# Mutating an antibody Fv against a Chlamydiota phosphoesterase domain

The most distinctive residue of this site was a lysine on one of the target's strands, which the starting antibody met through both its charged side chain and its backbone. The target was a calcineurin-like phosphoesterase domain-containing protein from Chlamydiota, possibly just one domain of it.

Target sequence: MDERLIENWNALIAPEDTVFFLGDFGLGTTDFLADLCVRLHGNKTGIRGNHDGTPAKMHKIGFSLVLESAFIKIGRHQVELVHIPSQPAPPHFQLHGHVHEKRPNKLVDRQLNLSVEVWDYKPVSEKTIVALLDRADPL

Starting Fv: VH: EVQLQESGAELVRPGTSVKMSCKAAGYTFTDYDIGWVKQRPGHGLEWIGDIDPGEGYTNYNEKFKGKATLTADTSSSTAYMQLSSLTSEDSALYYCARNLTPVFIILAYWGQGTLVTVSA VL: DIVMTQSPASLSASVGETVTITCRASENIRRSLTWYQQKQGKSPQLLVYNANTLAEGVPSRFSGSGSGTQFSLKINSLQPEDFGSYYCQHNFGGTYTFGTGTKLEIK

A model of the two together, with the target as the first chain:
Amino acid sequence: MDERLIENWNALIAPEDTVFFLGDFGLGTTDFLADLCVRLHGNKTGIRGNHDGTPAKMHKIGFSLVLESAFIKIGRHQVELVHIPSQPAPPHFQLHGHVHEKRPNKLVDRQLNLSVEVWDYKPVSEKTIVALLDRADPL
Amino acid sequence: EVQLQESGAELVRPGTSVKMSCKAAGYTFTDYDIGWVKQRPGHGLEWIGDIDPGEGYTNYNEKFKGKATLTADTSSSTAYMQLSSLTSEDSALYYCARNLTPVFIILAYWGQGTLVTVSA
Amino acid sequence: DIVMTQSPASLSASVGETVTITCRASENIRRSLTWYQQKQGKSPQLLVYNANTLAEGVPSRFSGSGSGTQFSLKINSLQPEDFGSYYCQHNFGGTYTFGTGTKLEIK
């Protein structure tokens, strides 16, 4: 798992890229996770998950910014980043983690599951996300 | 050194239009949205809209649809706002501002403001 | 539309005091709240974003807190340069609204 994730990650992510984690980075000691995080390319921003511990722990692991949620621009779309998908689904697009393989790797009710289990253990590119959002909300 | 230099003060008549500019320097113009904000004395701040200079997409506050038009010229790294059908309610200080990062929707770098005075 | 209400509208305080300014959203905006400082005759300046993240260069005597509908900006040990106006703003759901503003004046 971890070695395959690192290989997939570093093949796709340049050291200067900005990467968003939508929670549940991993289970283990802070030192173990810090060692793993150092091996991953990119500047990491974390949306704190229910298993990630405190913001202080996440900073020690290697996240440069730790948030509970955020609204960001991706392509022409404004989307919410959360760990746990909202119920009921919001009127805006929402990118989430938490549910692992329980939801598919496609947009359902304006929600997109970005858990690595449904994306072949690879990070999902901005281009891929934009294509899905553009199809769902065409000009 | 991100810099936004806005055009000078405007004294205009009711019923006319005015176009103001926001020249960007110190960063890649097409990578960041530019937002526009109105400030009237005693009325605080109002978001007008924003523009993606790279793709040309705009997002307007419903209150300003039909009043404000946002454009950008990538060759000069300049964003523009045109206000139409001017009234005394449009007399205000108008700011342009750039987002903190390419992705966070947070106005972080502000111009000095363009004062518009609408007078008969 | 989400309405942002600040209180108090005006506040007088002395250098060295600690003050708290509040911002209330009419709907749950999670933590999608930004604080701006505007000194007289100057442009607004980013102070806090995502409710409690200090912008670069902002002194640690400033702190933001809150989530959902209730938010606060606290200024410990006021300095002469802290007097001016403060605005909250949400960026939730693709729309943006500024709060009504709070003017902080020297007593």
């Amino acid at each position: 798992m971890d070695e395959r994730l690192i290989e997939n990650w570093n093949a796709l992510i340049a050291p200067e890229d900005t990467v968003f984690f939508l929670g549940d980075f991993g289970l283990g000691t802070t030192d173990f996770l810090a060692d793993l995080c150092v091996r991953l390319h990119g500047n990491k921003t974390g949306i704190r998950g229910n298993h990630d511990g405190t913001p202080a722990k996440m900073h020690k692991i290697g996240f440069s910014l730790v948030l509970e949620s955020a609204f960001i621009k991706i392509g022409r779309h404004q989307v919410e980043l959360v760990h746990i998908p909202s119920q009921p689904a919001p009127p805006h697009f929402q990118l989430h983690g938490h549910v692992h393989e329980k939801r598919p790797n496609k947009l359902v009710d304006r929600q997109l599951n970005l858990s690595v289990e449904v994306w072949d253990y690879k990070p999902v590119s901005e281009k891929t996300i934009v294509a899905l959002l553009d199809r769902a909300d065409p000009l | 050194e991100v810099q936004l230099q806005e055009s000078g003060a405007e004294l205009v008549r009711p019923g006319t239009s005015v176009k103001m500019s926001c020249k960007a320097a110190g960063y890649t113009f097409t990578d960041y949205d530019i937002g526009w904000v109105k400030q009237r004395p005693g009325h605080g701040l109002e978001w007008i809209g924003d523009i993606d200079p790279g793709e040309g997409y705009t997002n307007y506050n419903e209150k300003f649809k039909g009043k404000a038009t946002l454009t950008a010229d990538t060759s000069s790294s300049t964003a523009y706002m045109q206000l139409s059908s001017l009234t005394s309610e449009d007399s205000a200080l108008y700011y342009c501002a750039r987002n903190l990062t390419p992705v966070f929707i947070i106005l972080a770098y502000w111009g000095q403001g363009t004062l518009v005075t609408v007078s008969a | 539309d989400i309405v942002m209400t600040q209180s108090p509208a005006s506040l007088s305080a002395s250098v060295g005091e600690t003050v708290t300014i509040t911002c209330r959203a009419s709907e749950n905006i999670r933590r999608s709240l930004t604080w701006y400082q505007q000194k007289q005759g100057k442009s607004p300046q980013l102070l806090v974003y995502n409710a409690n993240t200090l912008a670069e260069g902002v002194p640690s005597r400033f702190s933001g807190s809150g989530s959902g509908t209730q938010f606060s900006l606290k200024i410990n040990s006021l300095q002469p340069e802290d007097f001016g106006s403060y605005y909250c703003q949400h960026n939730f759901g693709g729309t943006y609204t500024f709060g009504t503003g709070t003017k902080l004046e020297i007593k």

All structures and outcomes here were computed, not measured. Numbering runs sequentially along each chain, without an antibody scheme. Binder residues carry VH or VL, and residues without a prefix belong to the target.

That lysine, K73, formed salt bridges with VH D33 and VH D52 and a backbone hydrogen bond with VH V103. Nearby, VH F104 covered a hydrophobic patch of F20, L65, L67 and I72. VL F92 lay against F71 and H92, while VL R30 paired with E80. Each mutant was built on, and compared with, the best design so far, called the incumbent.

## 1. VH I105Y

This mutant was predicted to be far less able to bind the target. In CDR-H3, the isoleucine had fitted against I72, K73 and Q78. With tyrosine, the Fv could not be placed reliably, so there were no new contacts to interpret. The larger, rigid ring may have crowded the strand around K73. The starting design remained the incumbent.

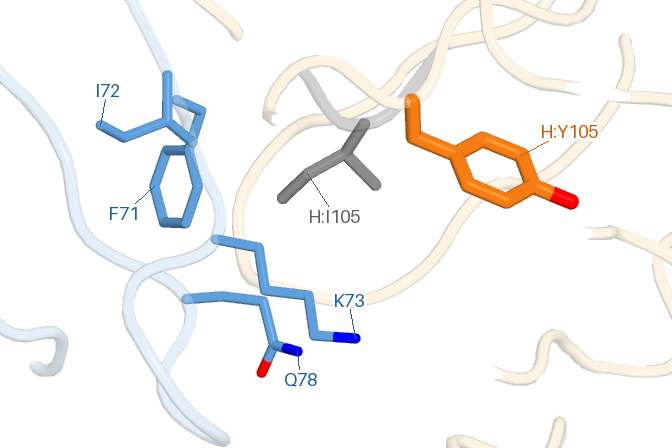
VH I105Y, with the old side chain in gray, the new one in orange, and target F71, I72, K73 and Q78 in blue. Each close-up shows one of several predicted models, with close polar atoms joined by dashes; the text follows the consensus of the predictions, so the two can differ.

## 2. VH D52Y and VL R30D

Bearing these mutations, the Fv was expected to bind much less strongly, and the pair was dropped. VH D52 in CDR-H2 had paired with K73, while VL R30 in CDR-L1 had paired with E80 and hydrogen-bonded to S86. No dependable binding mode emerged. Tyrosine removed a complementary charge, and aspartate would have put one acid beside another, so either mutation could have done the damage.

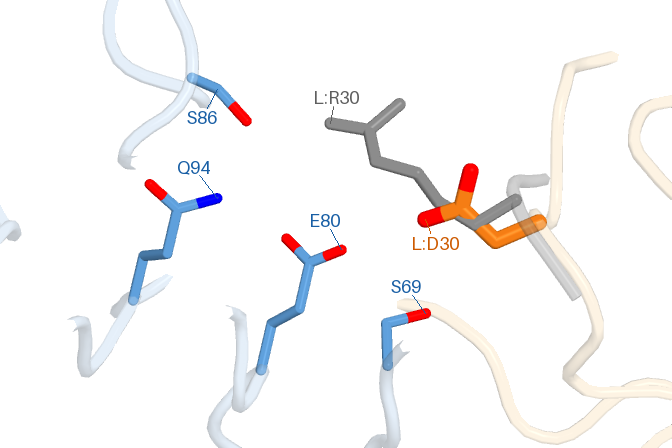
VL R30D beside target S69, E80, S86 and Q94.

## 3. VL F92V and VL G93A

With this CDR-L3 pair, predicted affinity decreased. VL F92 had contacted both F71 and H92, whereas valine reached only F71. The alanine grazed F71 and Q78 where glycine had grazed F71 and H92, and the backbone of VL G94 gained a hydrogen bond to Q78. Lost aromatic coverage was a plausible cause, though this mutant alone could not separate the mutations. Neither was kept.

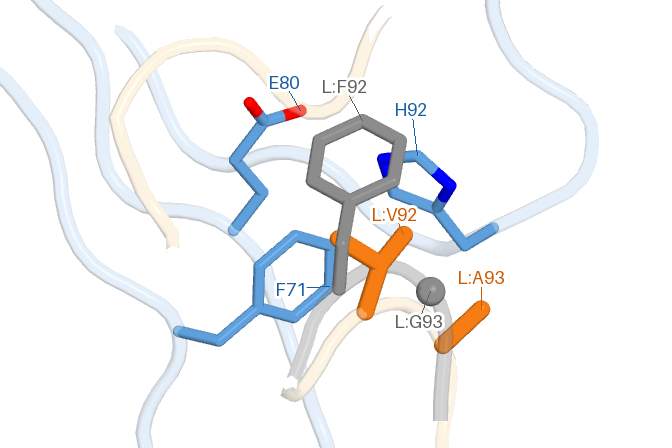
VL F92V and VL G93A with target F71, E80 and H92.

## 4. VL N50F

Relative to the incumbent, VL N50F seemed to leave modelled complex formation about the same. The CDR-L2 asparagine had touched L67 and hydrogen-bonded to the S69 backbone; phenylalanine lay on L65 and L67 instead. Elsewhere, VH F104 lost L67, VL F92 lost H92, and VL R30 lost its bond to S86. New hydrophobic contact may simply have offset those losses. The incumbent stayed.

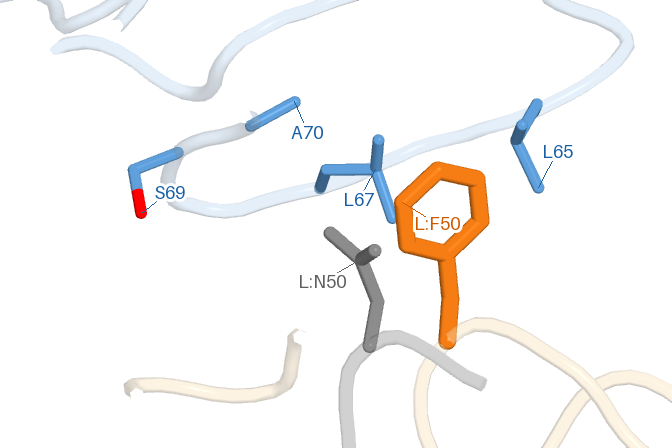
VL N50F near target L65, L67, S69 and A70.

## 5. VH Y57F and VL G93F

This mutant was computed to be far less capable of binding, and it was discarded. VH Y57 in CDR-H2 had rested against R76, and VL G93 had only brushed F71 and H92. The new complex was too uncertain to read. Putting a whole ring where glycine had been looked more disruptive than removing a hydroxyl, but that was a chemical inference, since both changed together.

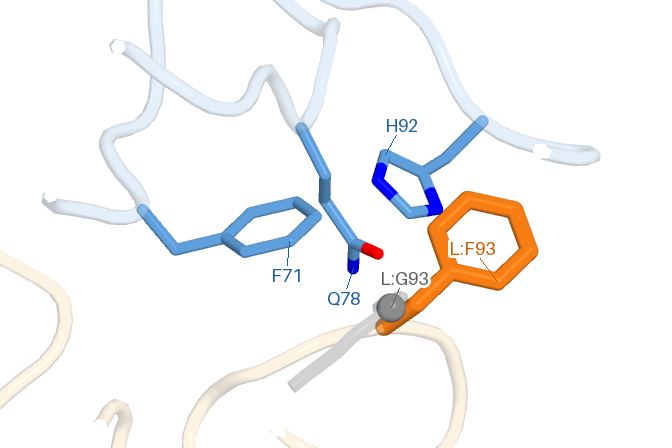
VL G93F with target F71, Q78 and H92.

## 6. VL Y49F

Carrying VL Y49F, the Fv was predicted to bind with essentially unchanged strength. This framework tyrosine had hardly reached L65, and phenylalanine settled against it more fully. A nonpolar ring suits a leucine neighbor, but the closer contact brought no evident advantage, and the tyrosine was retained.

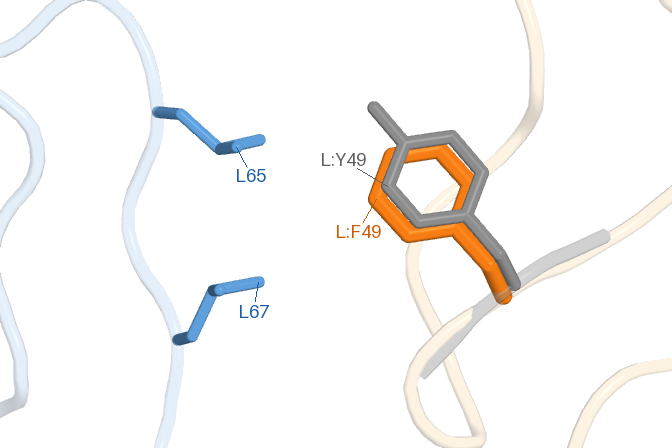
VL Y49F beside target L65 and L67.

## 7. VL G93A

With VL G93A alone, expected affinity stayed roughly put, as did the incumbent. The added methyl turned glancing contact with F71 and H92 into real packing, so a small side chain evidently fitted. Because alanine was harmless by itself, the loss in mutant 3 probably came from VL F92V, alone or in combination with it.

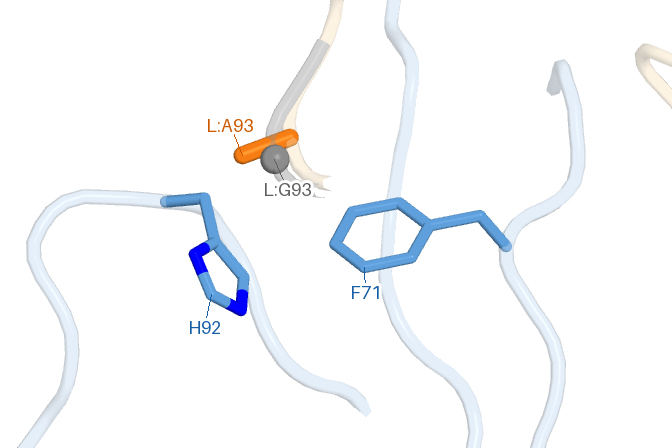
VL G93A next to target F71 and H92.

## 8. VH V103Y and VL F92Y

Compared with the incumbent, this pair was predicted to favor complex formation. In CDR-H3, VH V103 had lain against F20; tyrosine extended across T18, F20 and I72 while preserving the backbone hydrogen bond with K73. VL Y92 kept the phenylalanine's contacts with F71 and H92 and added E80. VL N50 lost its bond to the S69 backbone.

Broader coverage of the hydrophobic strand surface was an attractive explanation, although either tyrosine could have contributed. Both were carried forward in the new incumbent.

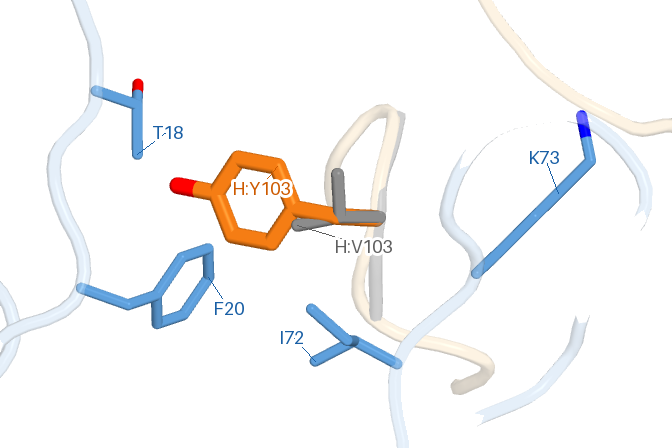
VH V103Y with target T18, F20, I72 and K73.

## 9. VH D33L and VL R31Q

This mutant was modelled as about equally able to bind, and it was not adopted. In CDR-H1, leucine stayed against K73 but gave up the aspartate's salt bridge. In CDR-L1, glutamine kept the arginine's contact with E68 and added a hydrogen bond to its backbone. VL Y92 also gained a hydrogen bond to E80. Either the salt bridge mattered little or the new bonds compensated for it.

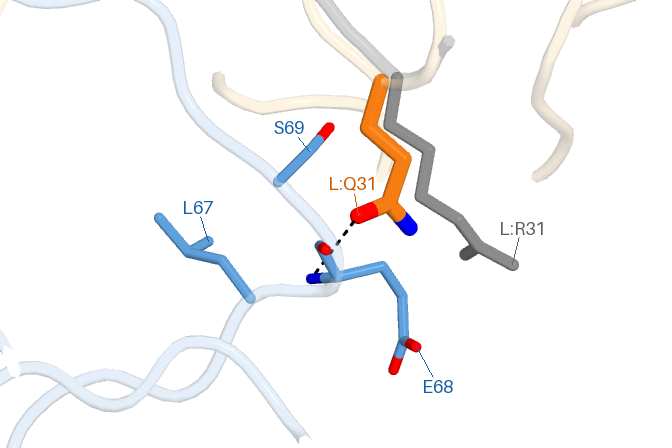
VL R31Q near target L67, E68 and S69.

## 10. VH E55N

Bearing VH E55N, the Fv was expected to bind about as strongly as before. Neither glutamate nor asparagine made lasting contact with the target from this CDR-H2 position, which probably explained why removing the charge mattered so little. The incumbent was unchanged.

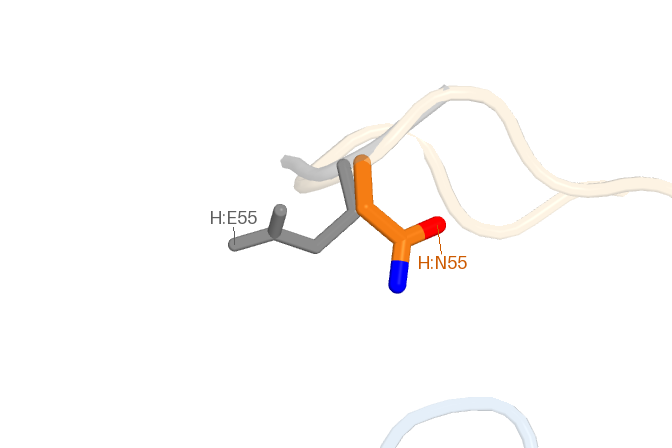
VH E55N, with no target residue close enough to draw.

## 11. VL A55V

After VL A55V, computed affinity held about level. This CDR-L2 position had no steady hold on the target as either alanine or valine. VL N50 recovered its hydrogen bond to the S69 backbone, without apparent benefit, and the mutation was not taken up.

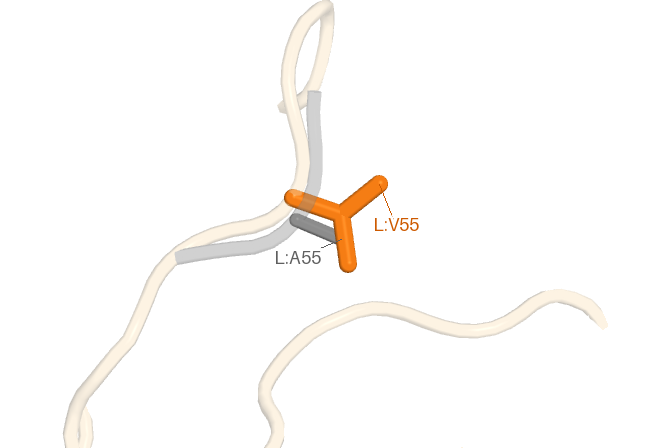
VL A55V, with no target residue within drawing distance.

## 12. VL G93P

Against the incumbent, VL G93P seemed to favor formation of the modelled complex, and it was kept. Where glycine had skimmed F71 and H92, proline sat against F71 and Q78. VL R30 gained packing with F71 and H92, and VL S32 with F71. In exchange, VH I105 lost I72, VL N50 lost L67, and VL Y92 lost E80.

Alanine had also added packing here without a gain, so contact alone was an unlikely explanation. Proline restricts the backbone and may have held CDR-L3 in a shape that let VL close around F71.

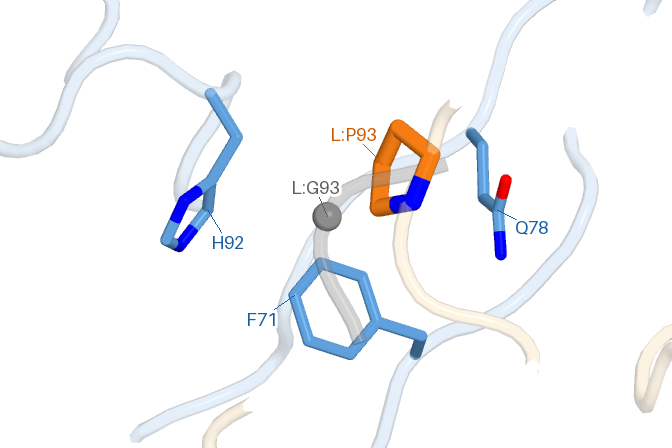
VL G93P beside target F71, Q78 and H92.

## 13. VL T53I and VL G94R

These mutations were predicted to leave the Fv about as able to bind as the incumbent. In CDR-L2, threonine had been at the fringe of L65 and L67, and isoleucine made firmer contact with L67. In CDR-L3, arginine formed a salt bridge with D137, where glycine had no regular partner. The cost of desolvating and ordering a long charged side chain may have cancelled the benefit. Neither mutation went forward.

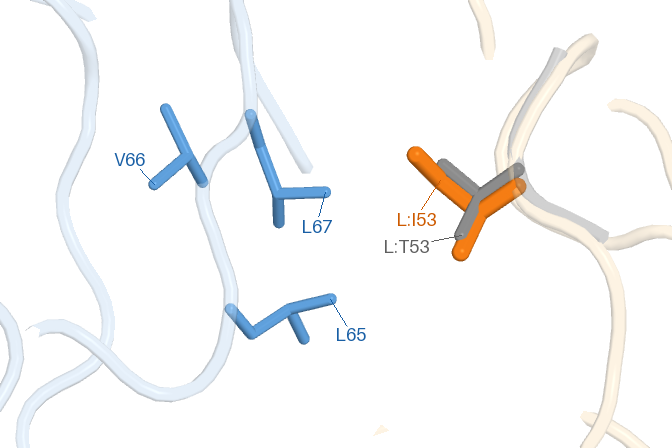
VL T53I with target L65, V66 and L67.

## 14. VL A55V

Given VL A55V again, now alongside VL P93, the Fv bound with much the same predicted strength. As before, neither alanine nor valine engaged the target consistently, and the incumbent stood.

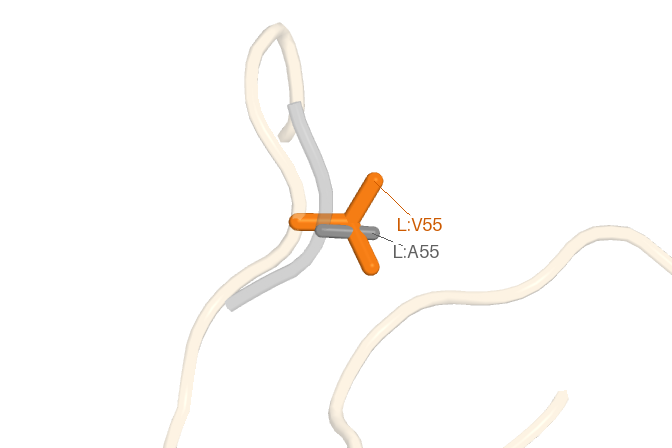
VL A55V, with no target residue near enough to be shown.

## 15. VH I106E and VL A55V

With this pair, predicted affinity increased, and the mutant became the incumbent. Neither position made steady target contact before or after. Elsewhere, VH Y103 gained contact with E126 on a target helix, while VH I105 lost its packing with Q78 and VL Y96 lost its hydrogen bond to that residue.

VL A55V alone had just been neutral in the same background, which pointed to VH I106E, by itself or together with the valine. The glutamate may have shifted how CDR-H3 sat, but the contacts did not establish a mechanism.

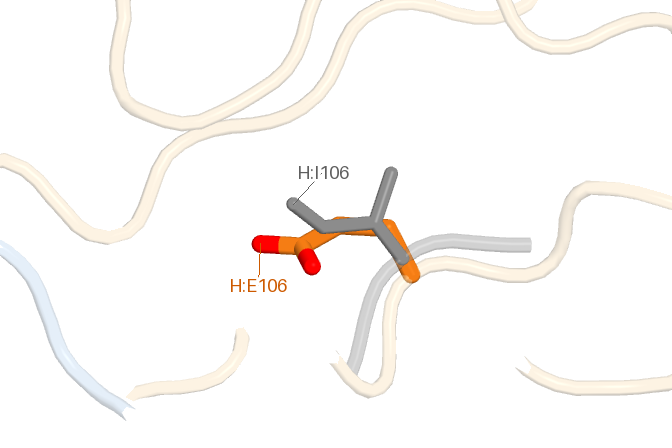
VH I106E, with no target residue close enough to appear.

## 16. VH Y57F and VL Y49V

Relative to the incumbent, this pair was computed to disfavor complex formation, and it was rejected. VH F57 still lay against R76, as the tyrosine had, while VL V49 lost the faint contact with L65. VH D52 lost its salt bridge with K73, and VL R30 lost H92. On the other side of the ledger, VH Y103 reached I74, VL N50 regained L67, and VL Y96 bonded to Q78 again.

The weakened pairing with K73 may have mattered. VH Y57F had now appeared in two poorer mutants, but never alone, so it could not be singled out.

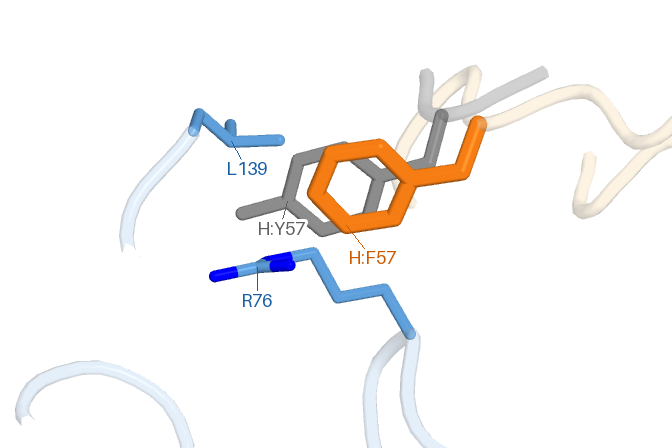
VH Y57F near target R76 and L139.

## 17. VL Y92F

This reversion was expected to leave binding about the same, so the tyrosine stayed. Phenylalanine still covered F71 and H92 but lacked the tyrosine's hydrogen bond to H92. VL N50 traded A70 for L67, VL Y96 gained packing and a hydrogen bond with Q78, and VL R30 lost H92. The ring appeared to matter more than its hydroxyl. That suggested VH V103Y had driven the gain in mutant 8, although the background had since changed.

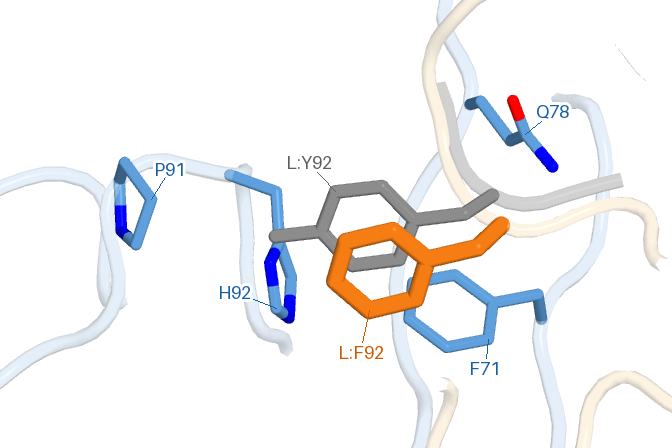
VL Y92F with target F71, Q78, P91 and H92.

## The resulting Fv

The best design overall was mutant 15: VH: EVQLQESGAELVRPGTSVKMSCKAAGYTFTDYDIGWVKQRPGHGLEWIGDIDPGEGYTNYNEKFKGKATLTADTSSSTAYMQLSSLTSEDSALYYCARNLTPYFIELAYWGQGTLVTVSA VL: DIVMTQSPASLSASVGETVTITCRASENIRRSLTWYQQKQGKSPQLLVYNANTLVEGVPSRFSGSGSGTQFSLKINSLQPEDFGSYYCQHNYPGTYTFGTGTKLEIK

It carried VH V103Y, VH I106E, VL A55V, VL F92Y and VL G93P. It was predicted to bind far better than the starting Fv, with a confidently modelled interface.

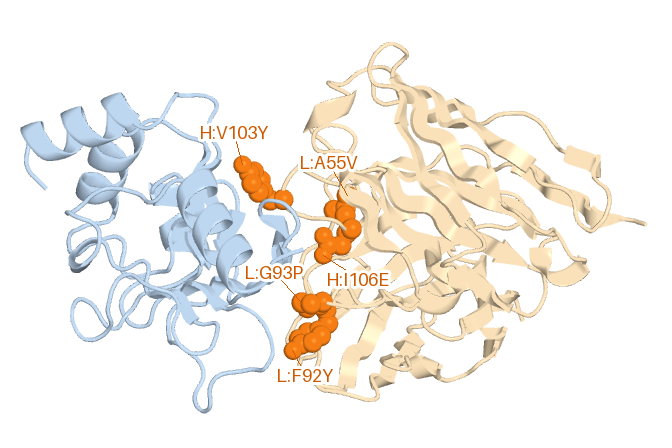
The whole final complex, with the target in pale blue, the Fv in pale orange, and side chains that differ from the start as orange spheres.

## What this target wanted from a binder

The predictions favored aromatic coverage of the hydrophobic strands. VH F104 covered F20, L65, L67 and I72, while VH Y103 spanned T18, F20 and I72 and hydrogen-bonded to E126 and the K73 backbone. Around F71 and H92, they favored an aromatic ring at VL 92, either tyrosine or phenylalanine, followed by a compact, rigid proline at VL 93. Glutamate at VH 106, tested only with VL V55, was also favored despite having no steady target contact.

The best models kept complementary charges as well: VH D33 and VH D52 at K73, and VL R30 at E80. Of these, VH D33 could be replaced by leucine without predicted cost, at least alongside VL R31Q. Extra hydrophobic contact with L65 or L67 from VL 49, 50 or 53 offered no predicted gain.

The predictions argued against tyrosine in place of VH I105 and, less directly, against valine at VL 92. On the evidence of paired mutations only, they also discouraged a large ring at VL 93, losing the native charges at VH 52 and VL 30, and combining VH Y57F with VL Y49V.